Single and paired swaps in a minibinder against a PAS domain S-box protein

The target is a PAS domain S-box protein from Propionibacteriaceae.

Target sequence: MACPGHRGTWPGPGHRRDHTTARHRATRGPLMSESTETMTELAAAALDQAGDGIIVIDPAGIIQLWNEQATALFGFTAEQAIGQNVEIIIPERLREAHEHGFDAAMATGHLASDGKPRRTRGVTADGGKVYVTMTFAVINGADGAAVGAVAVAREYVKE

Starting binder sequence: MSEIRFTREEVREIAREAVELAEDMWDNPGDIPDEPDESVEGLLDYLFYKAVRARGGDPEEYLEAVRRNRDLFRELFREERERR

This is the structural model for those sequences.
């Protein structure tokens, strides 16, 4: 992007008059960059402060995002969870079934459930149990291919 | 189209295994849904996938097996759950 201080026109980078090696881009472009960063910061804060656990995983099942409520539910800090396979919160007897369903969802780009809530049991960092209501959605890229999935979870109290 | 077929008793065995796995999710048989929800549908898909693969079927054959046997599975899943 060539904004770096160009006005009225949105050209590529490169300001002729900034030849002094001070990056004519030492600052971000004025309006577009600031607006984009503000939206990005707000989205990140919303995800982290949401009332439910939010986990984003890539097509290989690797955790990419893990918010504060996910830590409250499952006991892993974001530092512990990000980079791990999501199976760390799945009971061992259910891992094959989950992997099969997840692989099918990544291959097709869709879930049959269409995001319907599921009640299930997770494994916590101390080896314990947590019962959750979870929704799951495939994240599709611009071409419609699956680029990951998002799980939203809240504690389910058996009554 | 699919050449792999399941008898009623074979579908019952699949339903029985599904109930056993569902009990791991819920701790209490009374909490297992009367109708299969999305979690139980995932078990259905997985268990037919396993059964078809054990018989030498290719990946696509389990989808047809699920389509053919879904209603029978739902019936037998309810029966097996109620026995517990």

The structures and the binding outcomes described here were all computed, not measured, so experiments might tell a different story.

The first variant was E38P, in helix 2 of the binder. The swap was favored by the calculation, and P38 joined the baseline. E38 had packed against the target's R118, and P38 did the same. The one other change was that the binder's D24 now also touched the target's L94. That is a small difference, and the contacts don't really explain the gain.

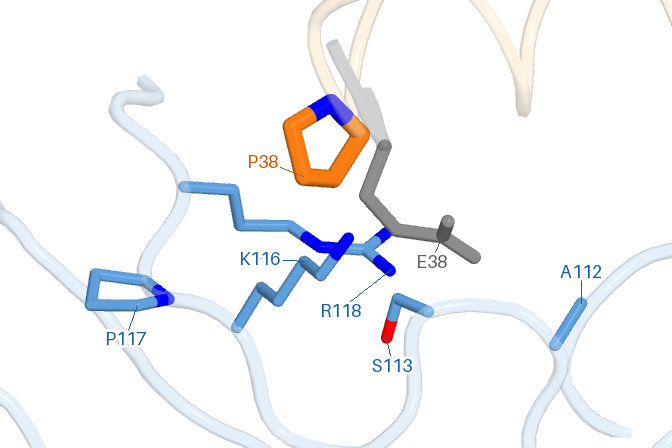
The E38P swap near target residues S113 and R118, with the old side chain in gray, the new one in orange and the target in blue. These views use one predicted model apiece and draw its polar contacts as dashes; some don't hold up in repeat predictions, and the text doesn't count them.

Next came D24E, in helix 1. This swap was also favored, and E24 was carried forward. D24 had packed on the target's R93 and L94, formed a salt bridge with R93, and made a hydrogen bond from its own backbone to R121. E24 kept all of that and added a salt bridge to R121. The likely reason is reach: glutamate carries the same charge on a longer side chain, which may let it serve both arginines.

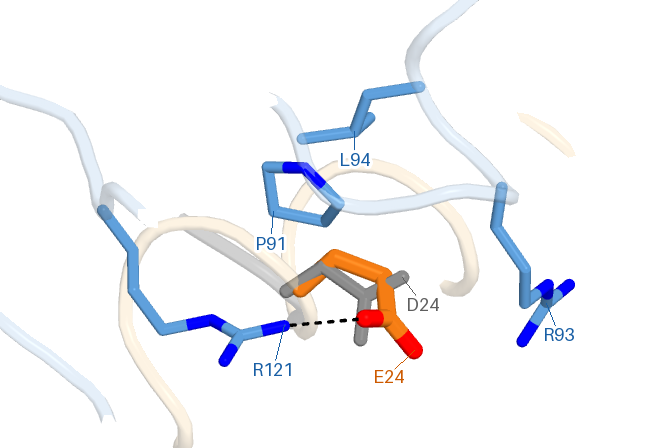
The D24E swap beside target residues R93, L94 and R121.

L21I tested a position one turn earlier in helix 1. The calculation strongly disfavored it, and the baseline kept L21. The leucine had packed on both R93 and L94 of the target, while I21 reached only R93. The binder's E24 also lost its contact with L94 and its salt bridge to R121. New contacts from the binder's M25 and W26 to the target's Y131, and from W26 to Y156, did not make up for this. Isoleucine is just as greasy as leucine, so the difference probably lies in its shape.

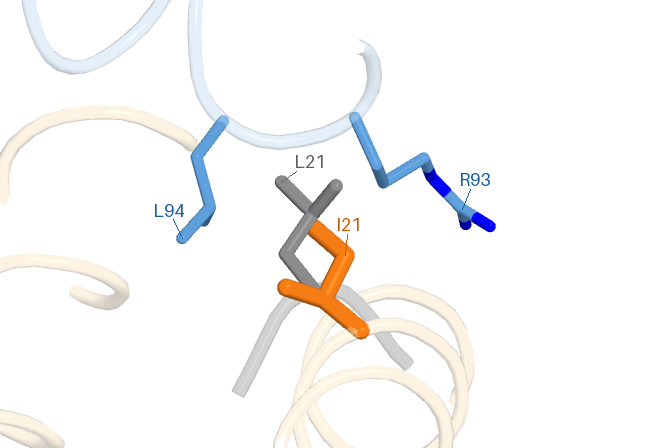
The L21I swap facing target residues R93 and L94.

The following variant joined two swaps, L21D/D31E, one in helix 1 and one in a loop. It was heavily disfavored, and neither swap was kept. D21 gained a salt bridge with the target's R93 but no longer touched L94. At the other site, E31 held the same salt bridge to the target's K158 that D31 had made. A charged group is a poor partner for a leucine, which may be why the new salt bridge didn't pay, though the pair alone can't assign the blame.

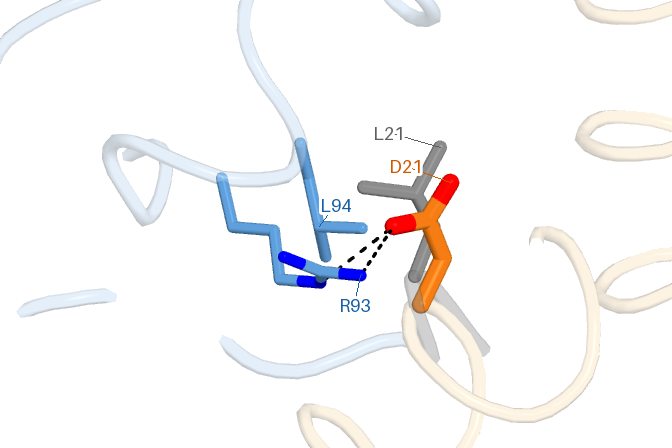
The L21D swap near target residues R93 and L94.

E24P/D45P placed a proline in each of two helices, helix 1 and helix 2. The calculation came out strongly against the pair, and the baseline stood. P24 kept only its packing on the target's R93, losing the contact with L94, both salt bridges and the backbone hydrogen bond to R121. Position 45 only grazed the target's H100 before and after. Elsewhere, the binder's E20 lost a salt bridge to R93 and its Y62 lost a hydrogen bond to H100. Proline has no charge to offer an arginine, which fits the losses at position 24, but the share due to D45P is unknown.

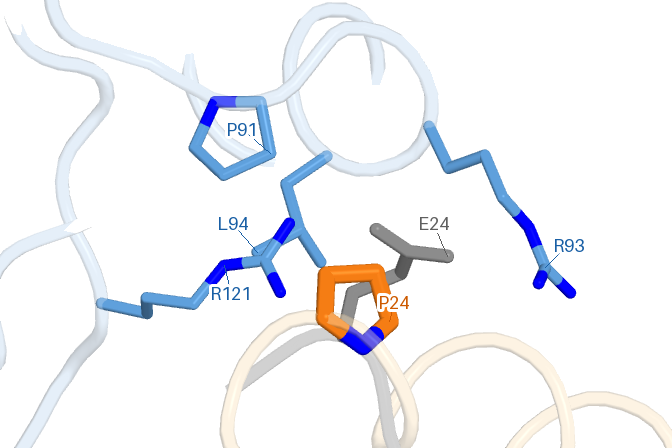
The E24P swap beside target residues R93, L94 and R121.

Y46F removed a single hydroxyl in helix 2. The calculation was neutral on it, so Y46 stayed. The tyrosine had packed on the target's E96, A97 and H100 and made a hydrogen bond to E96. F46 lost the hydrogen bond and kept all the packing. This suggests that the aromatic ring does most of the work here and the hydroxyl adds little.

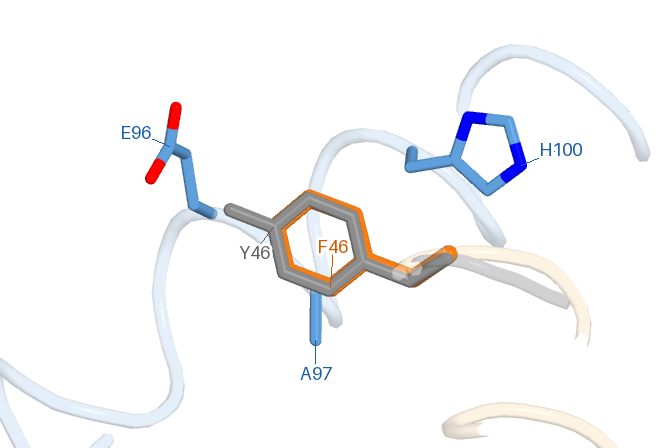
The Y46F swap over target residues E96, A97 and H100.

V66A, in helix 3, made no real difference to the predicted binding, and the baseline was unchanged. Neither V66 nor A66 had a lasting contact with the target, so there was little at the interface for the swap to alter.

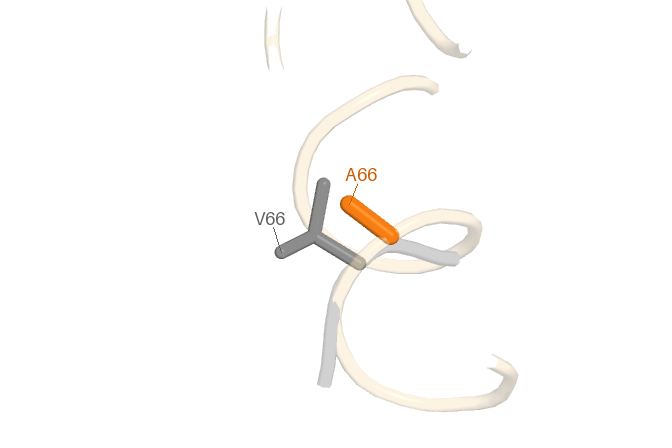
The V66A swap, with no target residue close enough to be drawn.

M25E went back to helix 1. It was disfavored, and M25 was retained. The methionine had packed on the target's L94. E25 still did, and it also packed on T120, made a hydrogen bond from its backbone to R119, and made another from its side chain to the backbone of R121. Even so, the binder's L21 lost its contact with L94, and E20 lost its salt bridge to R93. A plausible reading is that a charge sits poorly beside L94, and that the extra polar contacts did not cover the cost.

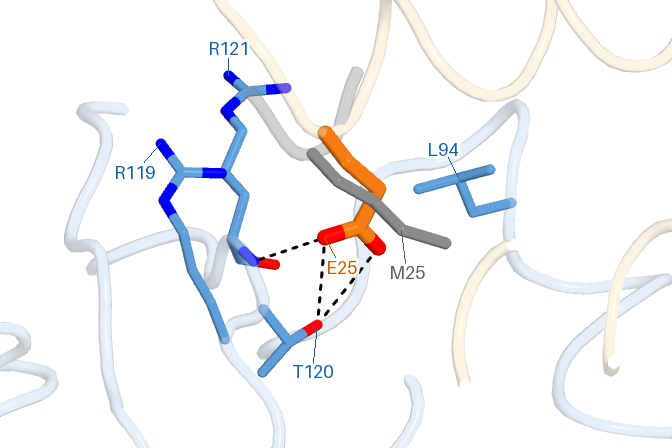
The M25E swap near target residues L94, R119, T120 and R121.

D31E was then tried by itself in its loop. The calculation saw it as a wash, and D31 stayed. Both acids formed a salt bridge with the target's K158, and E31 packed on that lysine as well. Like charge replaced like charge, so a small effect is no surprise. It also suggests that L21D caused most of the damage in the earlier pair.

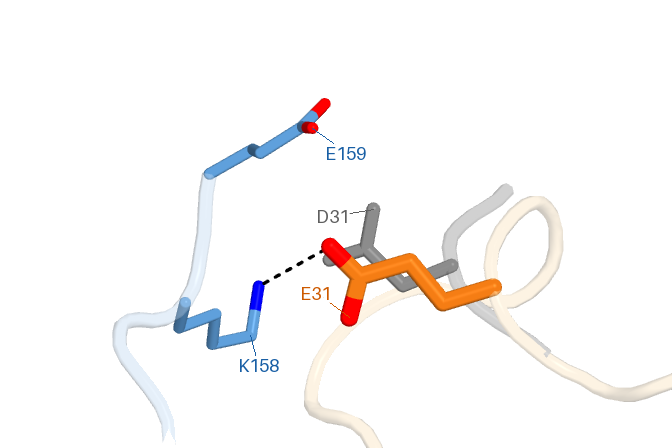
The D31E swap by target residues K158 and E159.

W26Y exchanged one aromatic residue for another in the loop after helix 1. The swap was favored, and Y26 entered the baseline. W26 had packed on the target's R119, and Y26 did too. With the listed contact unchanged, the reason for the gain stays open. All that can be said is that the smaller, more polar ring was enough to cover the arginine.

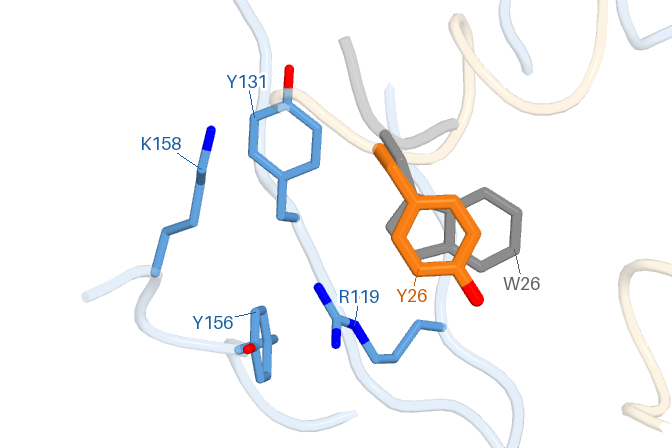
The W26Y swap near target residues R119, Y131 and Y156.

D45F put a large aromatic side chain in helix 2. The result was neutral, and D45 remained. Neither D45 nor F45 did more than brush the target's H100. Size and greasiness probably count for little where a side chain has so little to press against.

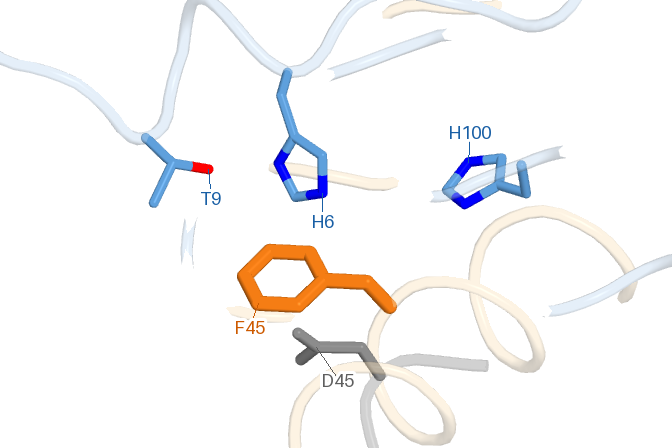
The D45F swap near target residues H6, T9 and H100.

E20I/Y62F changed helix 1 and helix 3 together. The pair was disfavored, and both original residues stayed. E20 had formed a salt bridge with the target's R93, while I20 hardly met it. Y62 had packed on the target's H100 and hydrogen bonded to it, and F62 held no steady contact at all. Losing the charge at 20 and the hydroxyl at 62 could each have hurt, and nothing here separates them.

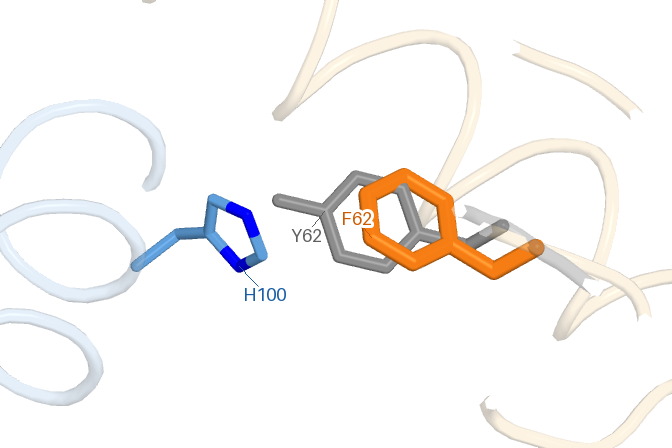
The Y62F swap near target residue H100.

L21E brought an acid back to position 21. It was strongly disfavored, and L21 was kept. L21 packed on the target's R93 and L94 in the baseline, but the model gave no reliable placement for this variant, so its contacts can't be compared. As with L21D, a negative charge might have been expected to please R93, yet the result suggests that the greasy contact matters more.

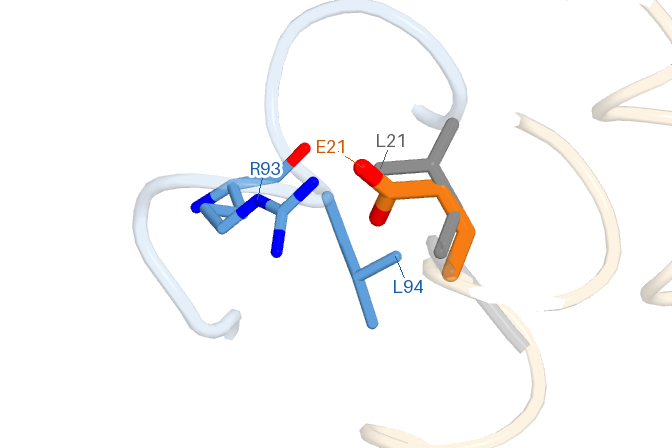
The L21E swap laid onto the earlier design's pose, near target residues R93 and L94.

D27N/Y49E paired a loop swap with one in helix 2. The calculation turned sharply against it, and the baseline held. D27 had packed on the target's Y131 and K158, with a hydrogen bond to Y131 and a salt bridge to K158, while Y49 had packed on H100. The variant's position on the target could not be predicted with confidence. N27 gave up a charge and E49 gave up an aromatic ring, but which mattered more can't be told.

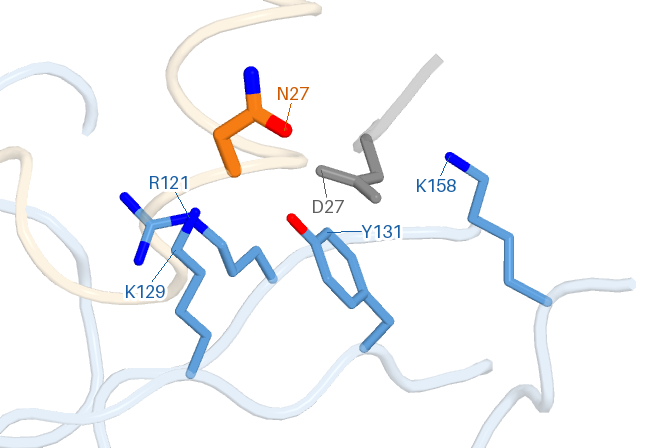
The D27N swap laid onto the earlier design's pose, near target residues Y131 and K158.

D27M/S39N touched the same loop and the helix 2 residue next to P38. The pair was favored, and both swaps were carried forward. M27 gave up the salt bridge to the target's K158 and the hydrogen bond to Y131, keeping only its packing on Y131. N39 kept the hydrogen bond from its side chain to the backbone of R119 that S39 had made, and added packing on R118. The binder's M25 gained a backbone-to-backbone hydrogen bond with R121 and lost its contact with T120. A greasy side chain suits an aromatic ring such as Y131, but the credit belongs to the pair.

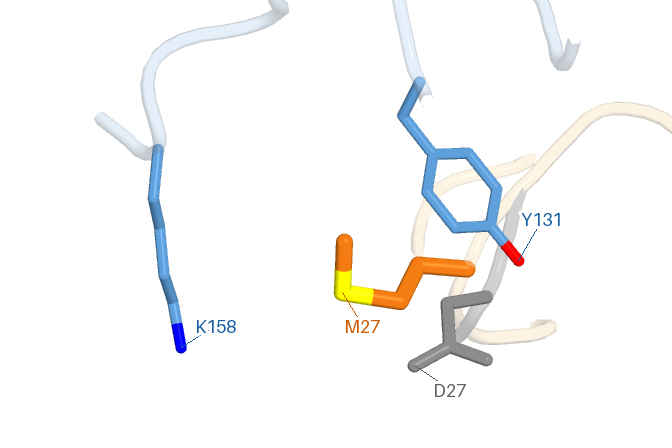
The D27M swap near target residues Y131 and K158.

N39G then stripped the side chain from position 39. This was disfavored, and N39 stayed. G39 only skimmed the target's R118 and lost the hydrogen bond to the backbone of R119. Glycine has no side chain to make that bond, which probably accounts for the drop.

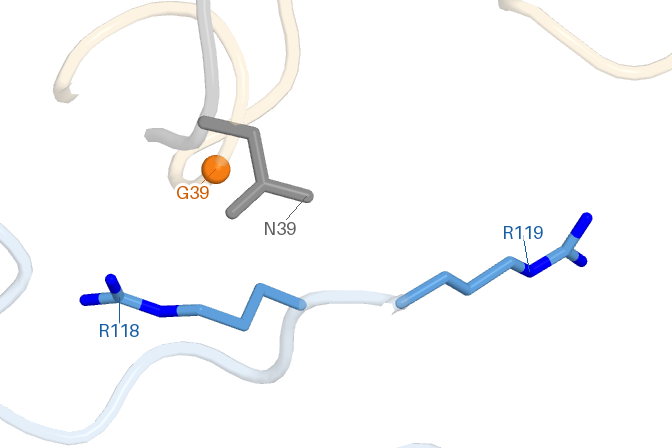
The N39G swap near target residues R118 and R119.

That was the last variant. The overall best was the baseline it had been compared with, carrying D24E, W26Y, D27M, E38P and S39N. The calculation favored it strongly over the starting design, with a confidently predicted interface.

Final binder sequence: MSEIRFTREEVREIAREAVELAEEMYMNPGDIPDEPDPNVEGLLDYLFYKAVRARGGDPEEYLEAVRRNRDLFRELFREERERR

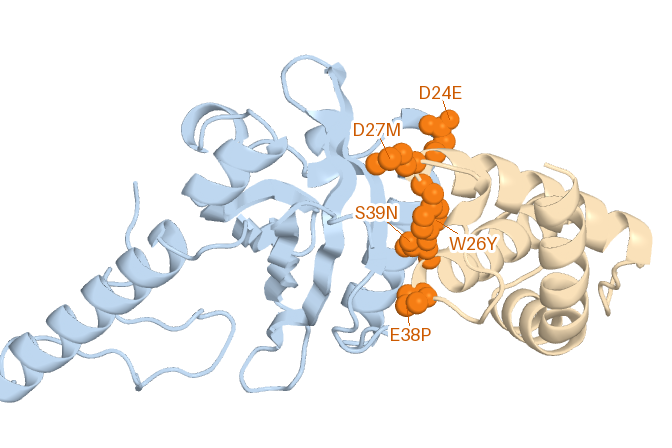
The whole final complex, with the target in pale blue, the binder in pale orange and the side chains that differ from the start as orange spheres.

Taken together, the predictions favor a binder whose helix 1 meets the target's R93 and L94 with both grease and charge. Position 21 wants leucine: isoleucine and glutamate were each strongly disfavored, as was aspartate within a pair. Position 24 wants an acid, glutamate over aspartate, to face R93 and R121. Position 25 should stay greasy, since methionine was preferred to glutamate beside L94.

In the loop, tyrosine was preferred to tryptophan at 26, against R119. Methionine at 27 looks suitable against Y131, though it was tested only together with S39N. In helix 2, proline was preferred to glutamate at 38, and position 39 needs a side chain that can hydrogen bond to the backbone of R119. Asparagine clearly beat glycine there, but its edge over serine was never isolated. Position 46 needs an aromatic ring on E96, A97 and H100, with or without the hydroxyl. Tyrosines at 49 and 62 also meet H100 and are sensible to keep, though each was changed only alongside another residue.

The things to avoid are acids at 21 or 25, even with arginines nearby, and the loss of the side chain at 39. Proline at 24 is also a poor bet, although it was tried only with D45P. Positions 31, 45 and 66 tolerated D31E, D45F and V66A with little predicted effect, so they are less promising places to look for gains.